Engineer: The target is an expansin-like EG45 domain-containing protein from a flowering plant. Its site consists mostly of loops, with a proline-rich stretch beside a segment that mixes acidic and hydrophobic residues.

The target sequence is: MYILSSNGYYHFYVLLTIIFYVIELAKSDIGTASRYSPPYSPTTCFGNDPTQFPSSNLFAAAGSGIWDNGASCGRQYLVKCISGSIEEACVPLDGPIQIRIVEFAENIVSEASSPIASIILSNAAFQTIANMSISVINIEFLQ

The starting minibinder, 65 residues long, is: QNILDKMSPEELKEFREFAKKYGPLPGADPISDEEVEMNLSDPKLFLYYHKKFKMFLKLKKKAAQ

Predicted starting complex, target first:
Amino acid sequence: MYILSSNGYYHFYVLLTIIFYVIELAKSDIGTASRYSPPYSPTTCFGNDPTQFPSSNLFAAAGSGIWDNGASCGRQYLVKCISGSIEEACVPLDGPIQIRIVEFAENIVSEASSPIASIILSNAAFQTIANMSISVINIEFLQ
Amino acid sequence: QNILDKMSPEELKEFREFAKKYGPLPGADPISDEEVEMNLSDPKLFLYYHKKFKMFLKLKKKAAQ
């Protein structure tokens, strides 16, 4: 008769919970970001309410893949620049920025924006992580 | 753009005031009249400002009830 000792059973259970915990912490996505210029108001998410913009000006529009029929309004993402079309695409930065969704990308008409991007960053947010000479970057993003 | 030709003088004044006040970053000072005219001279940017202005008017009408 093979009996898993209480010690072996605890080790297996602890490993499983650690694995699930690590998987939850590593739920990041790869995508693209572009940028958009003013006007930023009114927004699709919040109309004419200026208080919904973070004071940092780190805000964005959701691409169609994130929009979730408006449920993404007010969601916050950690965003990190990975690469772009030039060597200096990403600003050297110790970690990601946090952005808040205020807008839907399909309601933006901007030369630098890409409606198929995952996230369309405010110019302030884009400038924090990326070189403004380009308009699209590869990003890692996490809710 | 022919949209300008269809706007009443009052509507055009409101549009320019909108672009001046609500075009900059949230919380920033209004931009100059020269900068407004520069922004509105770009056809793609003009359409974007106009789209946002129509939304602004709709929200303003709703708030006035």
């Amino acid at each position: 008769m093979y009996i898993l000792s209480s010690n072996g059973y605890y080790h297996f259970y602890v490993l499983l919970t650690i694995i699930f915990y690590v998987i939850e912490l590593a739920k990041s996505d790869i995508g693209t970001a572009s940028r958009y210029s003013p006007p930023y108001s009114p927004t699709t998410c919040f109309g004419n309410d200026p208080t919904q913009f973070p004071s940092s000006n780190l805000f964005a529009a959701a691409g169609s893949g994130i929009w979730d029929n408006g449920a993404s309004c007010g969601r916050q993402y950690l965003v990190k620049c990975i690469s772009g079309s030039i060597e200096e695409a990403c600003v050297p930065l110790d970690g990601p920025i946090q952005i808040r969704i205020v807008e839907f990308a399909e309601n933006i008409v901007s030369e630098a924006s890409s409606p198929i991007a995952s996230i369309i960053l405010s110019n302030a947010a884009f400038q924090t992580i990326a070189n403004m000479s380009i308009s699209v970057i590869n990003i890692e993003f996490l809710q | 753009q022919n949209i300008l030709d269809k706007m009443s003088p009052e509507e055009l004044k409101e549009f320019r005031e909108f672009a001046k006040k609500y075009g900059p970053l949230p919380g920033a000072d209004p931009i100059s009249d020269e900068e407004v005219e520069m922004n509105l001279s770009d056809p793609k940017l003009f359409l974007y400002y106009h789209k946002k202005f129509k939304m602004f008017l709709k929200l303003k009408k709703k708030a006035a009830q």

Analyst: All structures and binding effects discussed here are computed predictions rather than measurements. The binder's fourth helix lies along target Pro39 to Thr43 and also reaches target Asn107 to Glu111. Its second helix and the following loop add further contacts.

Engineer: What happens with Gly23 to Trp and Lys52 to Ala?

Analyst: Gly23, in that loop, grazes target Pro38 and Pro39. Lys52, on the fourth helix, rests against target Pro39 and Pro42, hydrogen bonds to the latter's backbone and forms a salt bridge with target Glu103. Predicted binding is far weaker, with no reliable bound arrangement. Losing lysine's polar contacts is a plausible cause, though tryptophan may also crowd the loop.

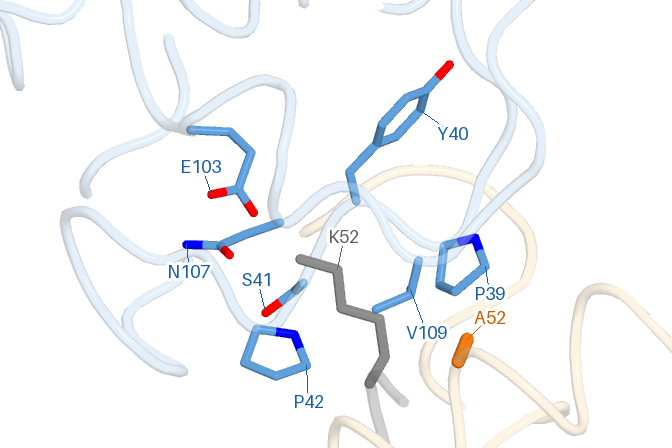
Lys52 to Ala near target Pro39, Pro42 and Glu103, with the old side chain gray, the new one orange and target residues blue. These views use one predicted model apiece and draw its polar contacts as dashes; only those that persist from model to model count as bonds in the text.

Engineer: And Tyr22 to Lys with Tyr49 to Lys?

Analyst: Tyr22, on the second helix, skims target Pro39 to Ser41, while Tyr49 lies against target Pro39. The pair is predicted to be severely damaging, so the start remains the incumbent, our best design so far. No dependable complex emerges. Aromatic rings pack well against prolines, and flexible, charged lysines probably substitute poorly.

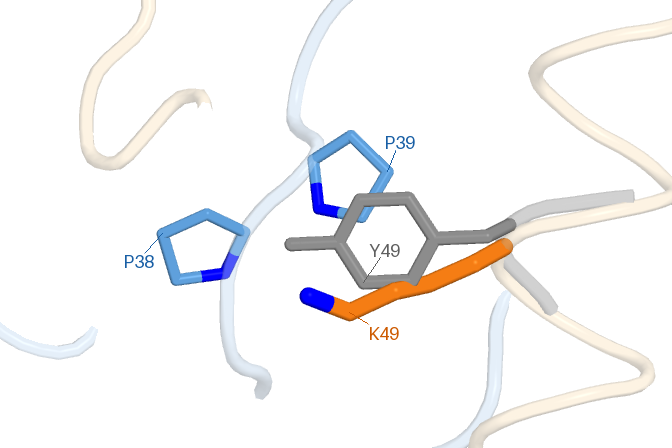
Tyr49 to Lys beside target Pro38 and Pro39.

Engineer: What about Tyr48 to Gln and Phe56 to Tyr, both on the fourth helix?

Analyst: Tyr48 contacts target Pro39, Ile108 and Val109, hydrogen bonding to that proline's backbone. Phe56 meets target Pro42 and Asn48. Predicted binding is much stronger, and this mutant becomes the incumbent. Gln48 keeps the packing and bonds to the backbones of target Ser37, Pro39 and Val109, while Tyr56 retains only target Pro42. Glutamine's amide both donates and accepts hydrogen bonds, so it may help by bridging the two target loops, but neither replacement is tested alone.

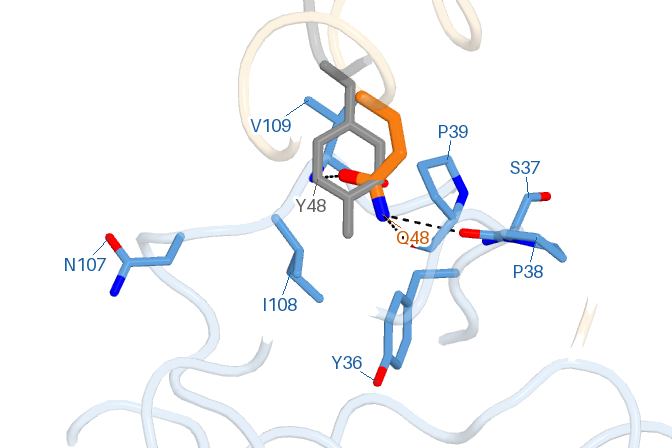
Tyr48 to Gln among target Ser37, Pro39, Ile108 and Val109.

Engineer: How do Lys44 to Asn and Leu45 to Thr fare?

Analyst: Early in the fourth helix, Lys44 leans on target Val109 and now bonds to the backbone of target Glu111. Leu45 brushes target Ser37 and Pro38. The mutant is predicted to be harmful. Asn44 hardly reaches target Val109, and Thr45 has no lasting contact, so these side chains may be too short.

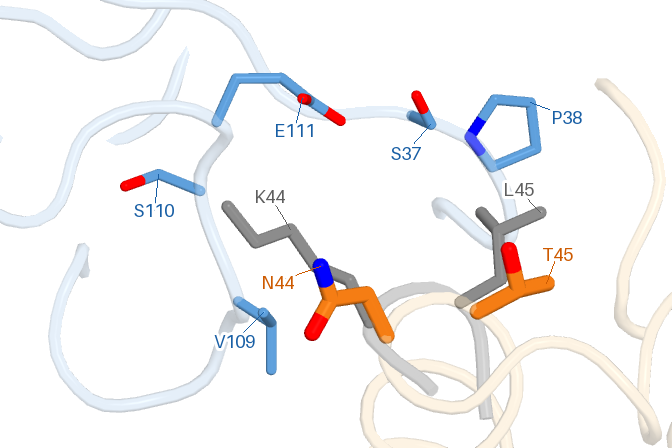
Lys44 to Asn and Leu45 to Thr near target Ser37, Pro38, Val109 and Glu111.

Engineer: And Pro26 to Tyr with Lys44 to Ala?

Analyst: Pro26, in the loop, sits against target Phe53, and Lys44 holds target Val109 and Glu111. Predicted binding is weaker. Tyr26 meets target Pro50 instead, and Ala44 loses the backbone bond and most of the packing. Either change could outweigh a new hydrogen bond from binder Tyr22 to target Asn48.

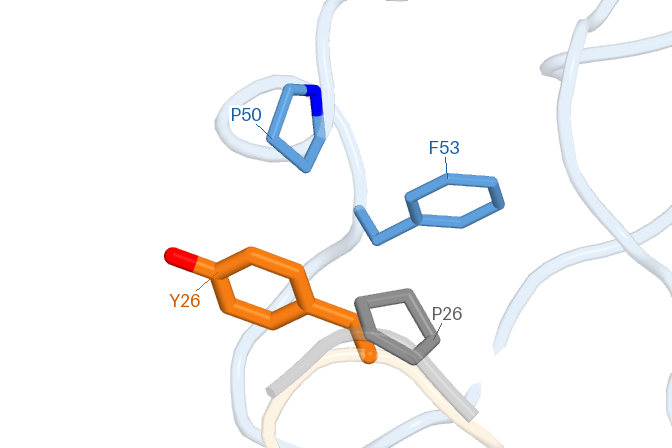
Pro26 to Tyr with target Pro50 and Phe53.

Engineer: What follows from Pro24 to Gly and Lys44 to Ile?

Analyst: Pro24 has no stable target contact, while Lys44 again starts against target Val109 and Glu111. The pair is predicted to be highly advantageous, and both replacements join the incumbent. Gly24 only grazes target Pro38 and Tyr40, and Ile44 only skims target Val109 to Glu111. Elsewhere, binder Tyr22 gains packing against target Ser41 and a hydrogen bond to target Asn48, and binder Pro26 takes over target Tyr40 from Leu25, although Gln48 loses some packing. Glycine may let the loop settle differently, but the new side chains' own contacts do not explain the gain.

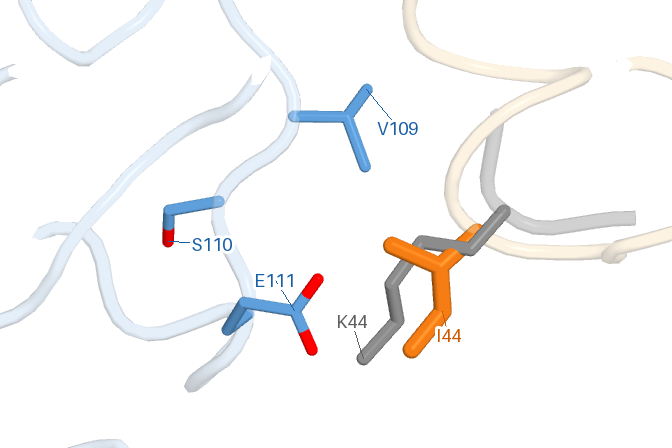
Lys44 to Ile beside target Val109, Ser110 and Glu111.

Engineer: How about Gln48 to Phe with Lys51 to Ile?

Analyst: Gln48 bridges the two target loops. Lys51 bonds to the backbone of target Glu106 and lies along target Asn107 and Ile108. This is predicted to be very harmful, and the binder cannot be placed with confidence. Neither new side chain can hydrogen bond, which may leave this part of the helix unanchored.

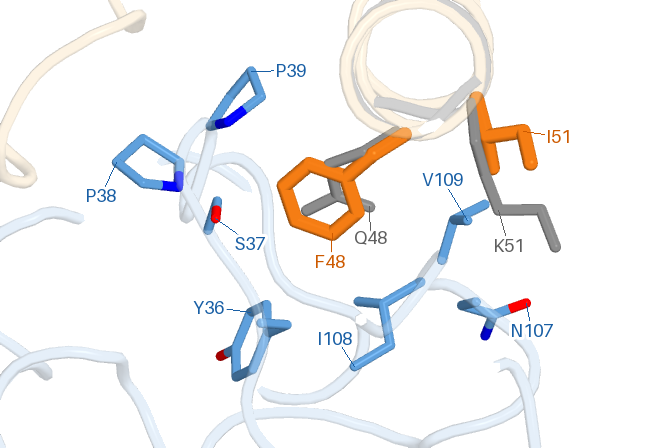
Gln48 to Phe and Lys51 to Ile, laid onto the earlier design's pose, near target Pro39 and Asn107 to Val109.

Engineer: And Lys52 to Val with Tyr56 to Phe?

Analyst: Lys52 links target Glu103 and the backbone of target Pro42, a residue Tyr56 also touches. The mutant has weaker predicted binding. Both new residues contact that proline, but valine makes neither polar link, and Gln48 loses its bonds to target Ser37 and Pro39. Packing alone seems not to replace lysine's charged tip.

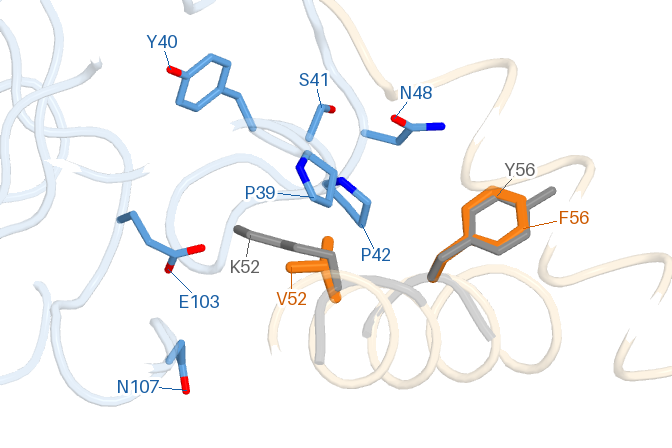
Lys52 to Val and Tyr56 to Phe near target Pro39, Pro42, Asn48 and Glu103.

Engineer: What about Lys52 to Leu with Leu59 to Phe?

Analyst: Lys52 has those same links, and Leu59 covers target Pro42 and Gly47. These replacements are predicted to be damaging. Phe59 keeps both partners, and Leu52 spreads over target Pro39, Ser41 and Pro42. Lysine's links and the same Gln48 bonds vanish again, suggesting that these neighbours on the helix support each other.

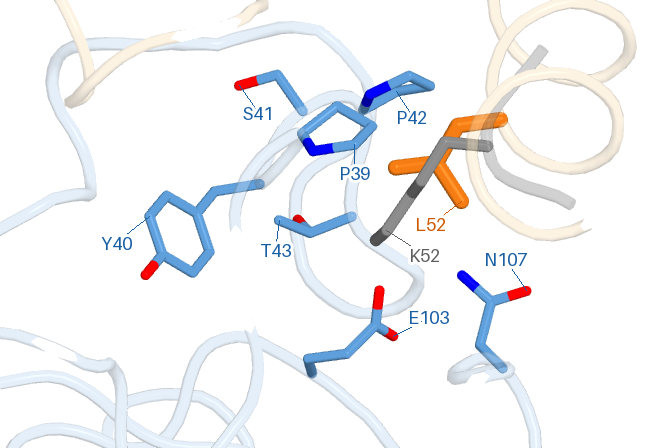
Lys52 to Leu among target Pro39, Ser41, Pro42 and Glu103.

Engineer: What do Arg16 to Lys and Leu45 to Lys do?

Analyst: Arg16, on the second helix, has no regular target partner, and Leu45 just reaches target Ser37. They are predicted to be harmless, with no gain, so the incumbent stays. Lys16 remains unengaged, while Lys45 settles against target Ser37, apparently a peripheral contact worth little.

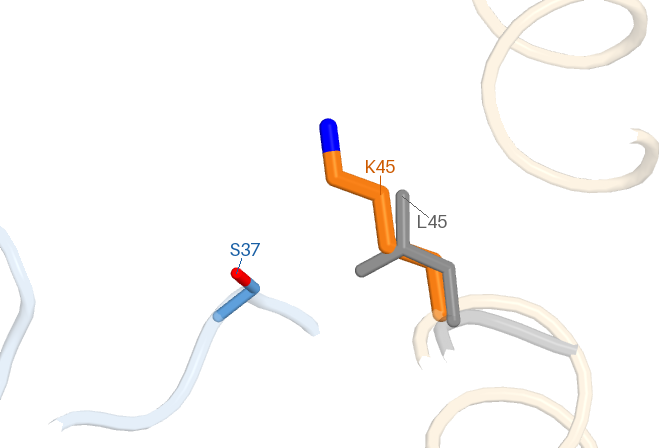
Leu45 to Lys beside target Ser37.

Engineer: And Lys52 to Trp with Met55 to Thr?

Analyst: Lys52 supplies its salt bridge and backbone bond, and Met55 covers target Pro42 and Thr43. Predicted binding is much weaker, without a credible docked structure. Tryptophan removes the charge and may be too bulky, while threonine is short and less suited to a helix.

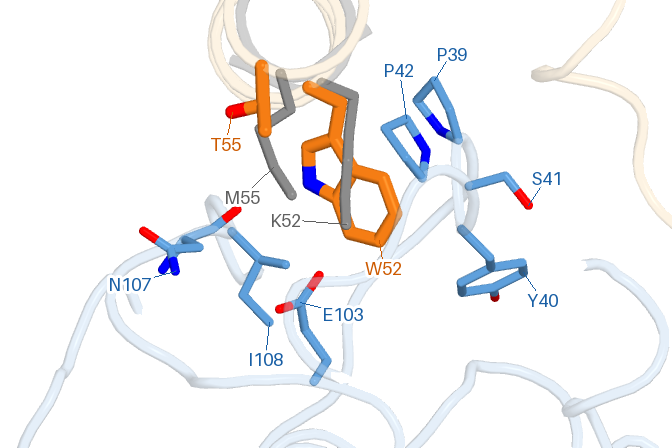
Lys52 to Trp and Met55 to Thr, laid onto the earlier design's pose, near target Pro39, Pro42 and Glu103.

Engineer: How does Gln48 to Val with Lys51 to Tyr compare?

Analyst: Both original residues bond to target backbone, Gln48 across the two loops and Lys51 at target Glu106. The combination is predicted to be strongly damaging. Val48 touches target Pro39 and Val109 without hydrogen bonds. Tyr51 bonds to target Asn107 but gives up target Glu106 and Ile108. That new bond probably cannot repay the lost backbone contacts.

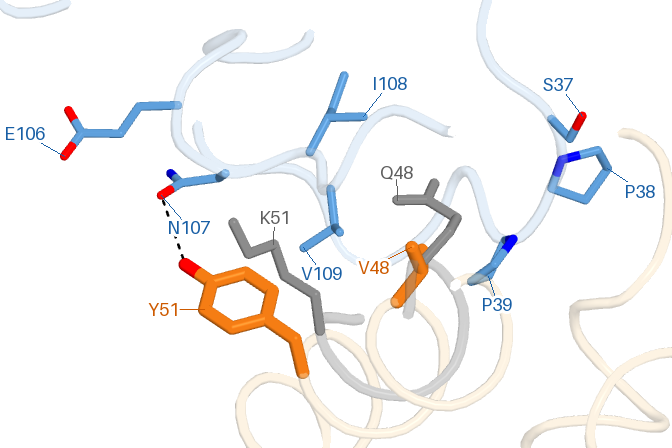
Gln48 to Val and Lys51 to Tyr near target Pro39, Glu106, Asn107 and Val109.

Engineer: What about Gln48 to Tyr with Tyr56 to Arg?

Analyst: Gln48 makes its bridge, and Tyr56 rests on target Pro42. Predicted binding is about unchanged. Tyr48 keeps the bond to target Pro39 and packs broadly across both loops, while Arg56 keeps its proline contact and bonds to target Asn48. Those contacts may offset the lost ones, so glutamine is not indispensable here.

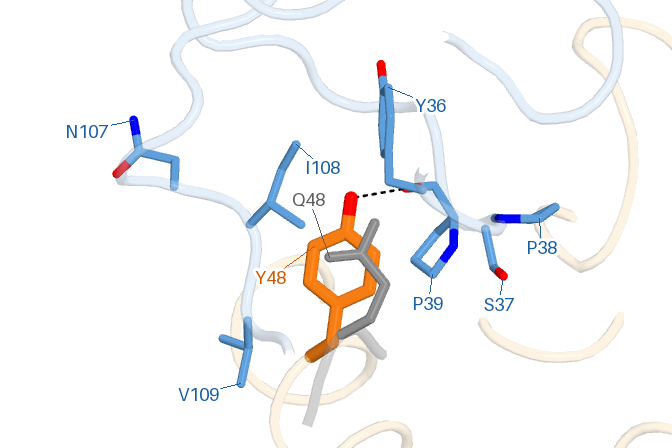
Gln48 to Tyr among target Pro38, Pro39, Ile108 and Val109.

Engineer: And Glu37 to Asp with Ala63 to Glu?

Analyst: Glu37 is on the third helix and Ala63 near the end of the fourth, neither in sustained contact with the target. The mutant is predicted to be tolerated. The new residues make no lasting contact either, which likely explains the lack of effect.

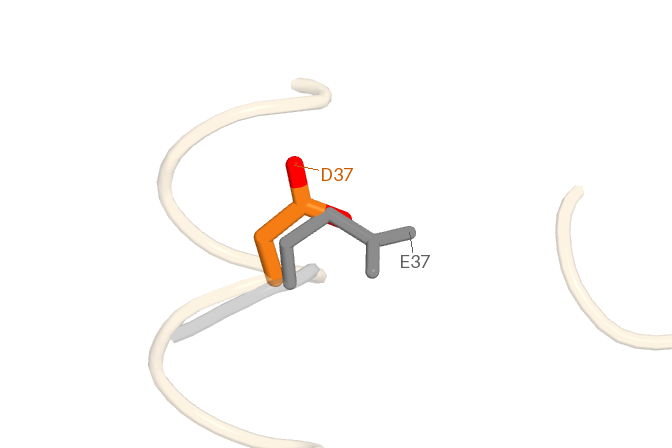
Glu37 to Asp, with no target residue close enough to draw.

Engineer: What happens with Gly24 to Ile and Gln48 to Met?

Analyst: Gly24 lightly touches target Pro38 and Tyr40, and Gln48 bonds to both target loops. Far weaker binding is predicted. Met48 contacts target Pro39 and Val109 but loses the hydrogen bonds. Ile24 adds no packing, and binder Phe18, Leu25 and Pro26 lose contact with target Pro39, Asn57 and Tyr40, respectively. The missing amide and a disturbed binder loop may both contribute.

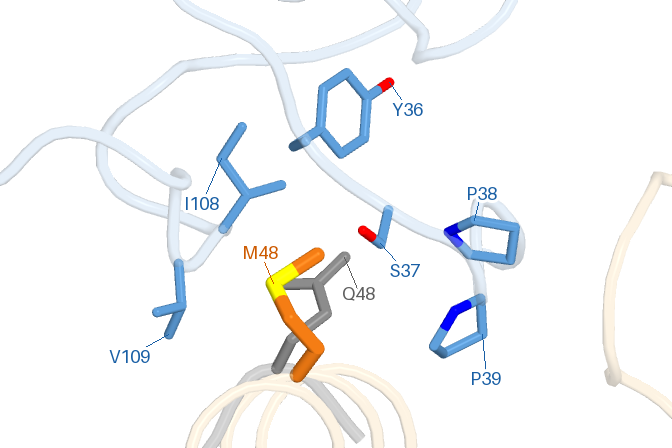
Gln48 to Met near target Ser37, Pro39 and Val109.

Engineer: How about Arg16 to Lys with Tyr49 to His?

Analyst: Arg16 is off the interface, and Tyr49 lies against target Pro39. This pair is predicted to be harmless. His49 keeps the proline contact, suggesting that a smaller aromatic ring serves about as well.

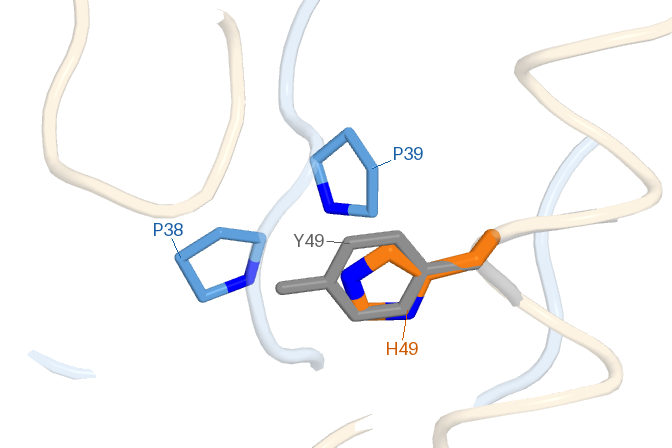
Tyr49 to His beside target Pro38 and Pro39.

Engineer: And Tyr22 to Ser with Gln48 to Phe?

Analyst: Tyr22 touches target Ser41 and bonds to target Asn48, while Gln48 makes its backbone bridge. Predicted binding stays roughly level. Ser22 has only glancing contacts, but Phe48 covers target Tyr36, Pro39, Ile108 and Val109. Broad aromatic packing may compensate for the hydrogen bonds. That casts suspicion on Ile51 in the earlier Phe48 mutant, without isolating it.

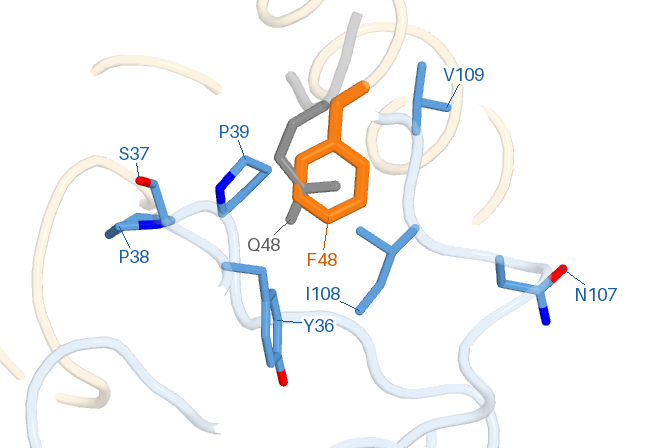
Gln48 to Phe among target Tyr36, Pro39, Ile108 and Val109.

Engineer: What do Ile44 to Gln and Met55 to Tyr do?

Analyst: Ile44 skims target Val109 to Glu111, and Met55 covers target Pro42 and Thr43. Together they are predicted to be tolerated. Gln44 bonds to the backbone of target Ser110, Tyr55 keeps only the proline, and Lys52 adds a backbone bond to target Tyr40. Gains and losses seem to balance.

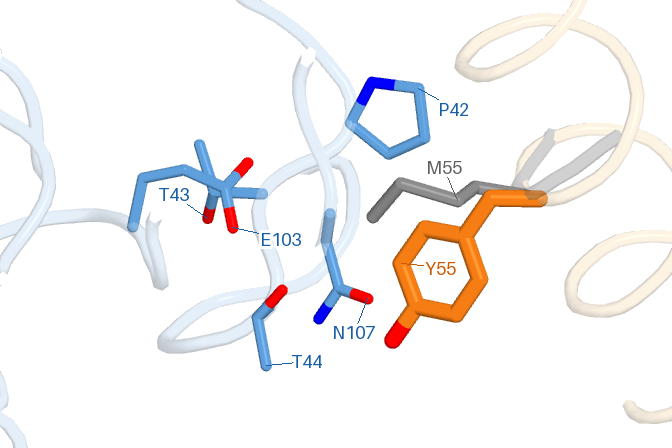
Met55 to Tyr near target Pro42, Thr43 and Thr44.

Engineer: And Arg16 to Lys with Leu47 to Glu?

Analyst: Arg16 has no steady partner, and Leu47 leans on target Val109. Predicted binding is essentially the same, so the incumbent stays. Glu47 still meets that valine, probably through the nonpolar stem of its side chain.

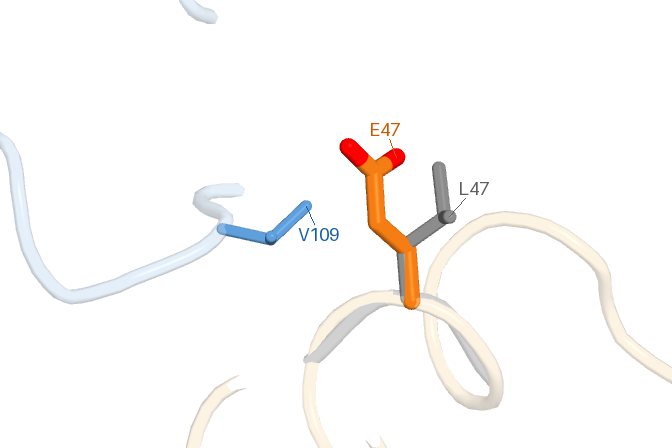
Leu47 to Glu beside target Val109.

Engineer: Which design is best overall?

Analyst: The incumbent, carrying Pro24 to Gly, Lys44 to Ile, Tyr48 to Gln and Phe56 to Tyr. Its modelled interface is confident, and its predicted binding is far stronger than the start's.

Its sequence is: QNILDKMSPEELKEFREFAKKYGGLPGADPISDEEVEMNLSDPILFLQYHKKFKMYLKLKKKAAQ

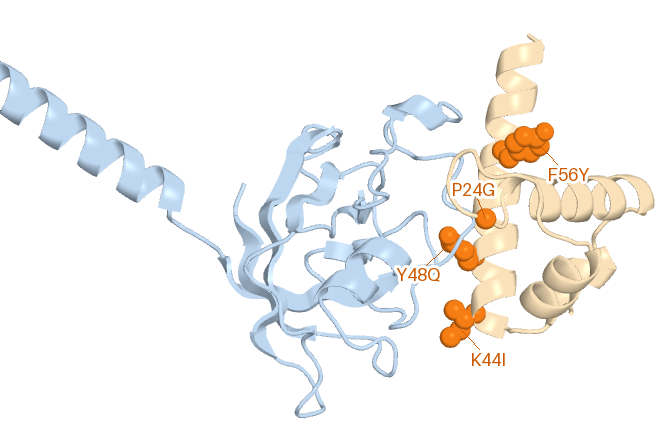
The whole final complex, with the target pale blue, the binder pale orange and side chains that differ from the start as orange spheres.

Engineer: So what does this target want from a binder?

Analyst: The predictions favor a helix that covers the target's prolines while hydrogen bonding to exposed loop backbone. Since the replacements come in pairs, individual preferences are inferences. Binder Lys52 appears central, joining target Glu103 and the backbone of target Pro42, and Lys51 holds the neighbouring loop at target Glu106. Binder position 48 favors glutamine for bridging the loops, though a broadly packing aromatic ring can match it in some combinations.

Around that core, the predictions favor a ring at binder position 49 against target Pro39, sizeable side chains at 55, 56 and 59 over target Pro42, and a binder loop with Gly24 and Pro26. Binder position 44 accepts isoleucine or glutamine, and positions 16, 37, 47 and 63 tolerate the replacements tried. The changes to avoid are replacing Lys51 or Lys52 with uncharged side chains, valine or methionine at 48, short residues at 44, lysines at both 22 and 49, and bulky residues in place of the loop glycines.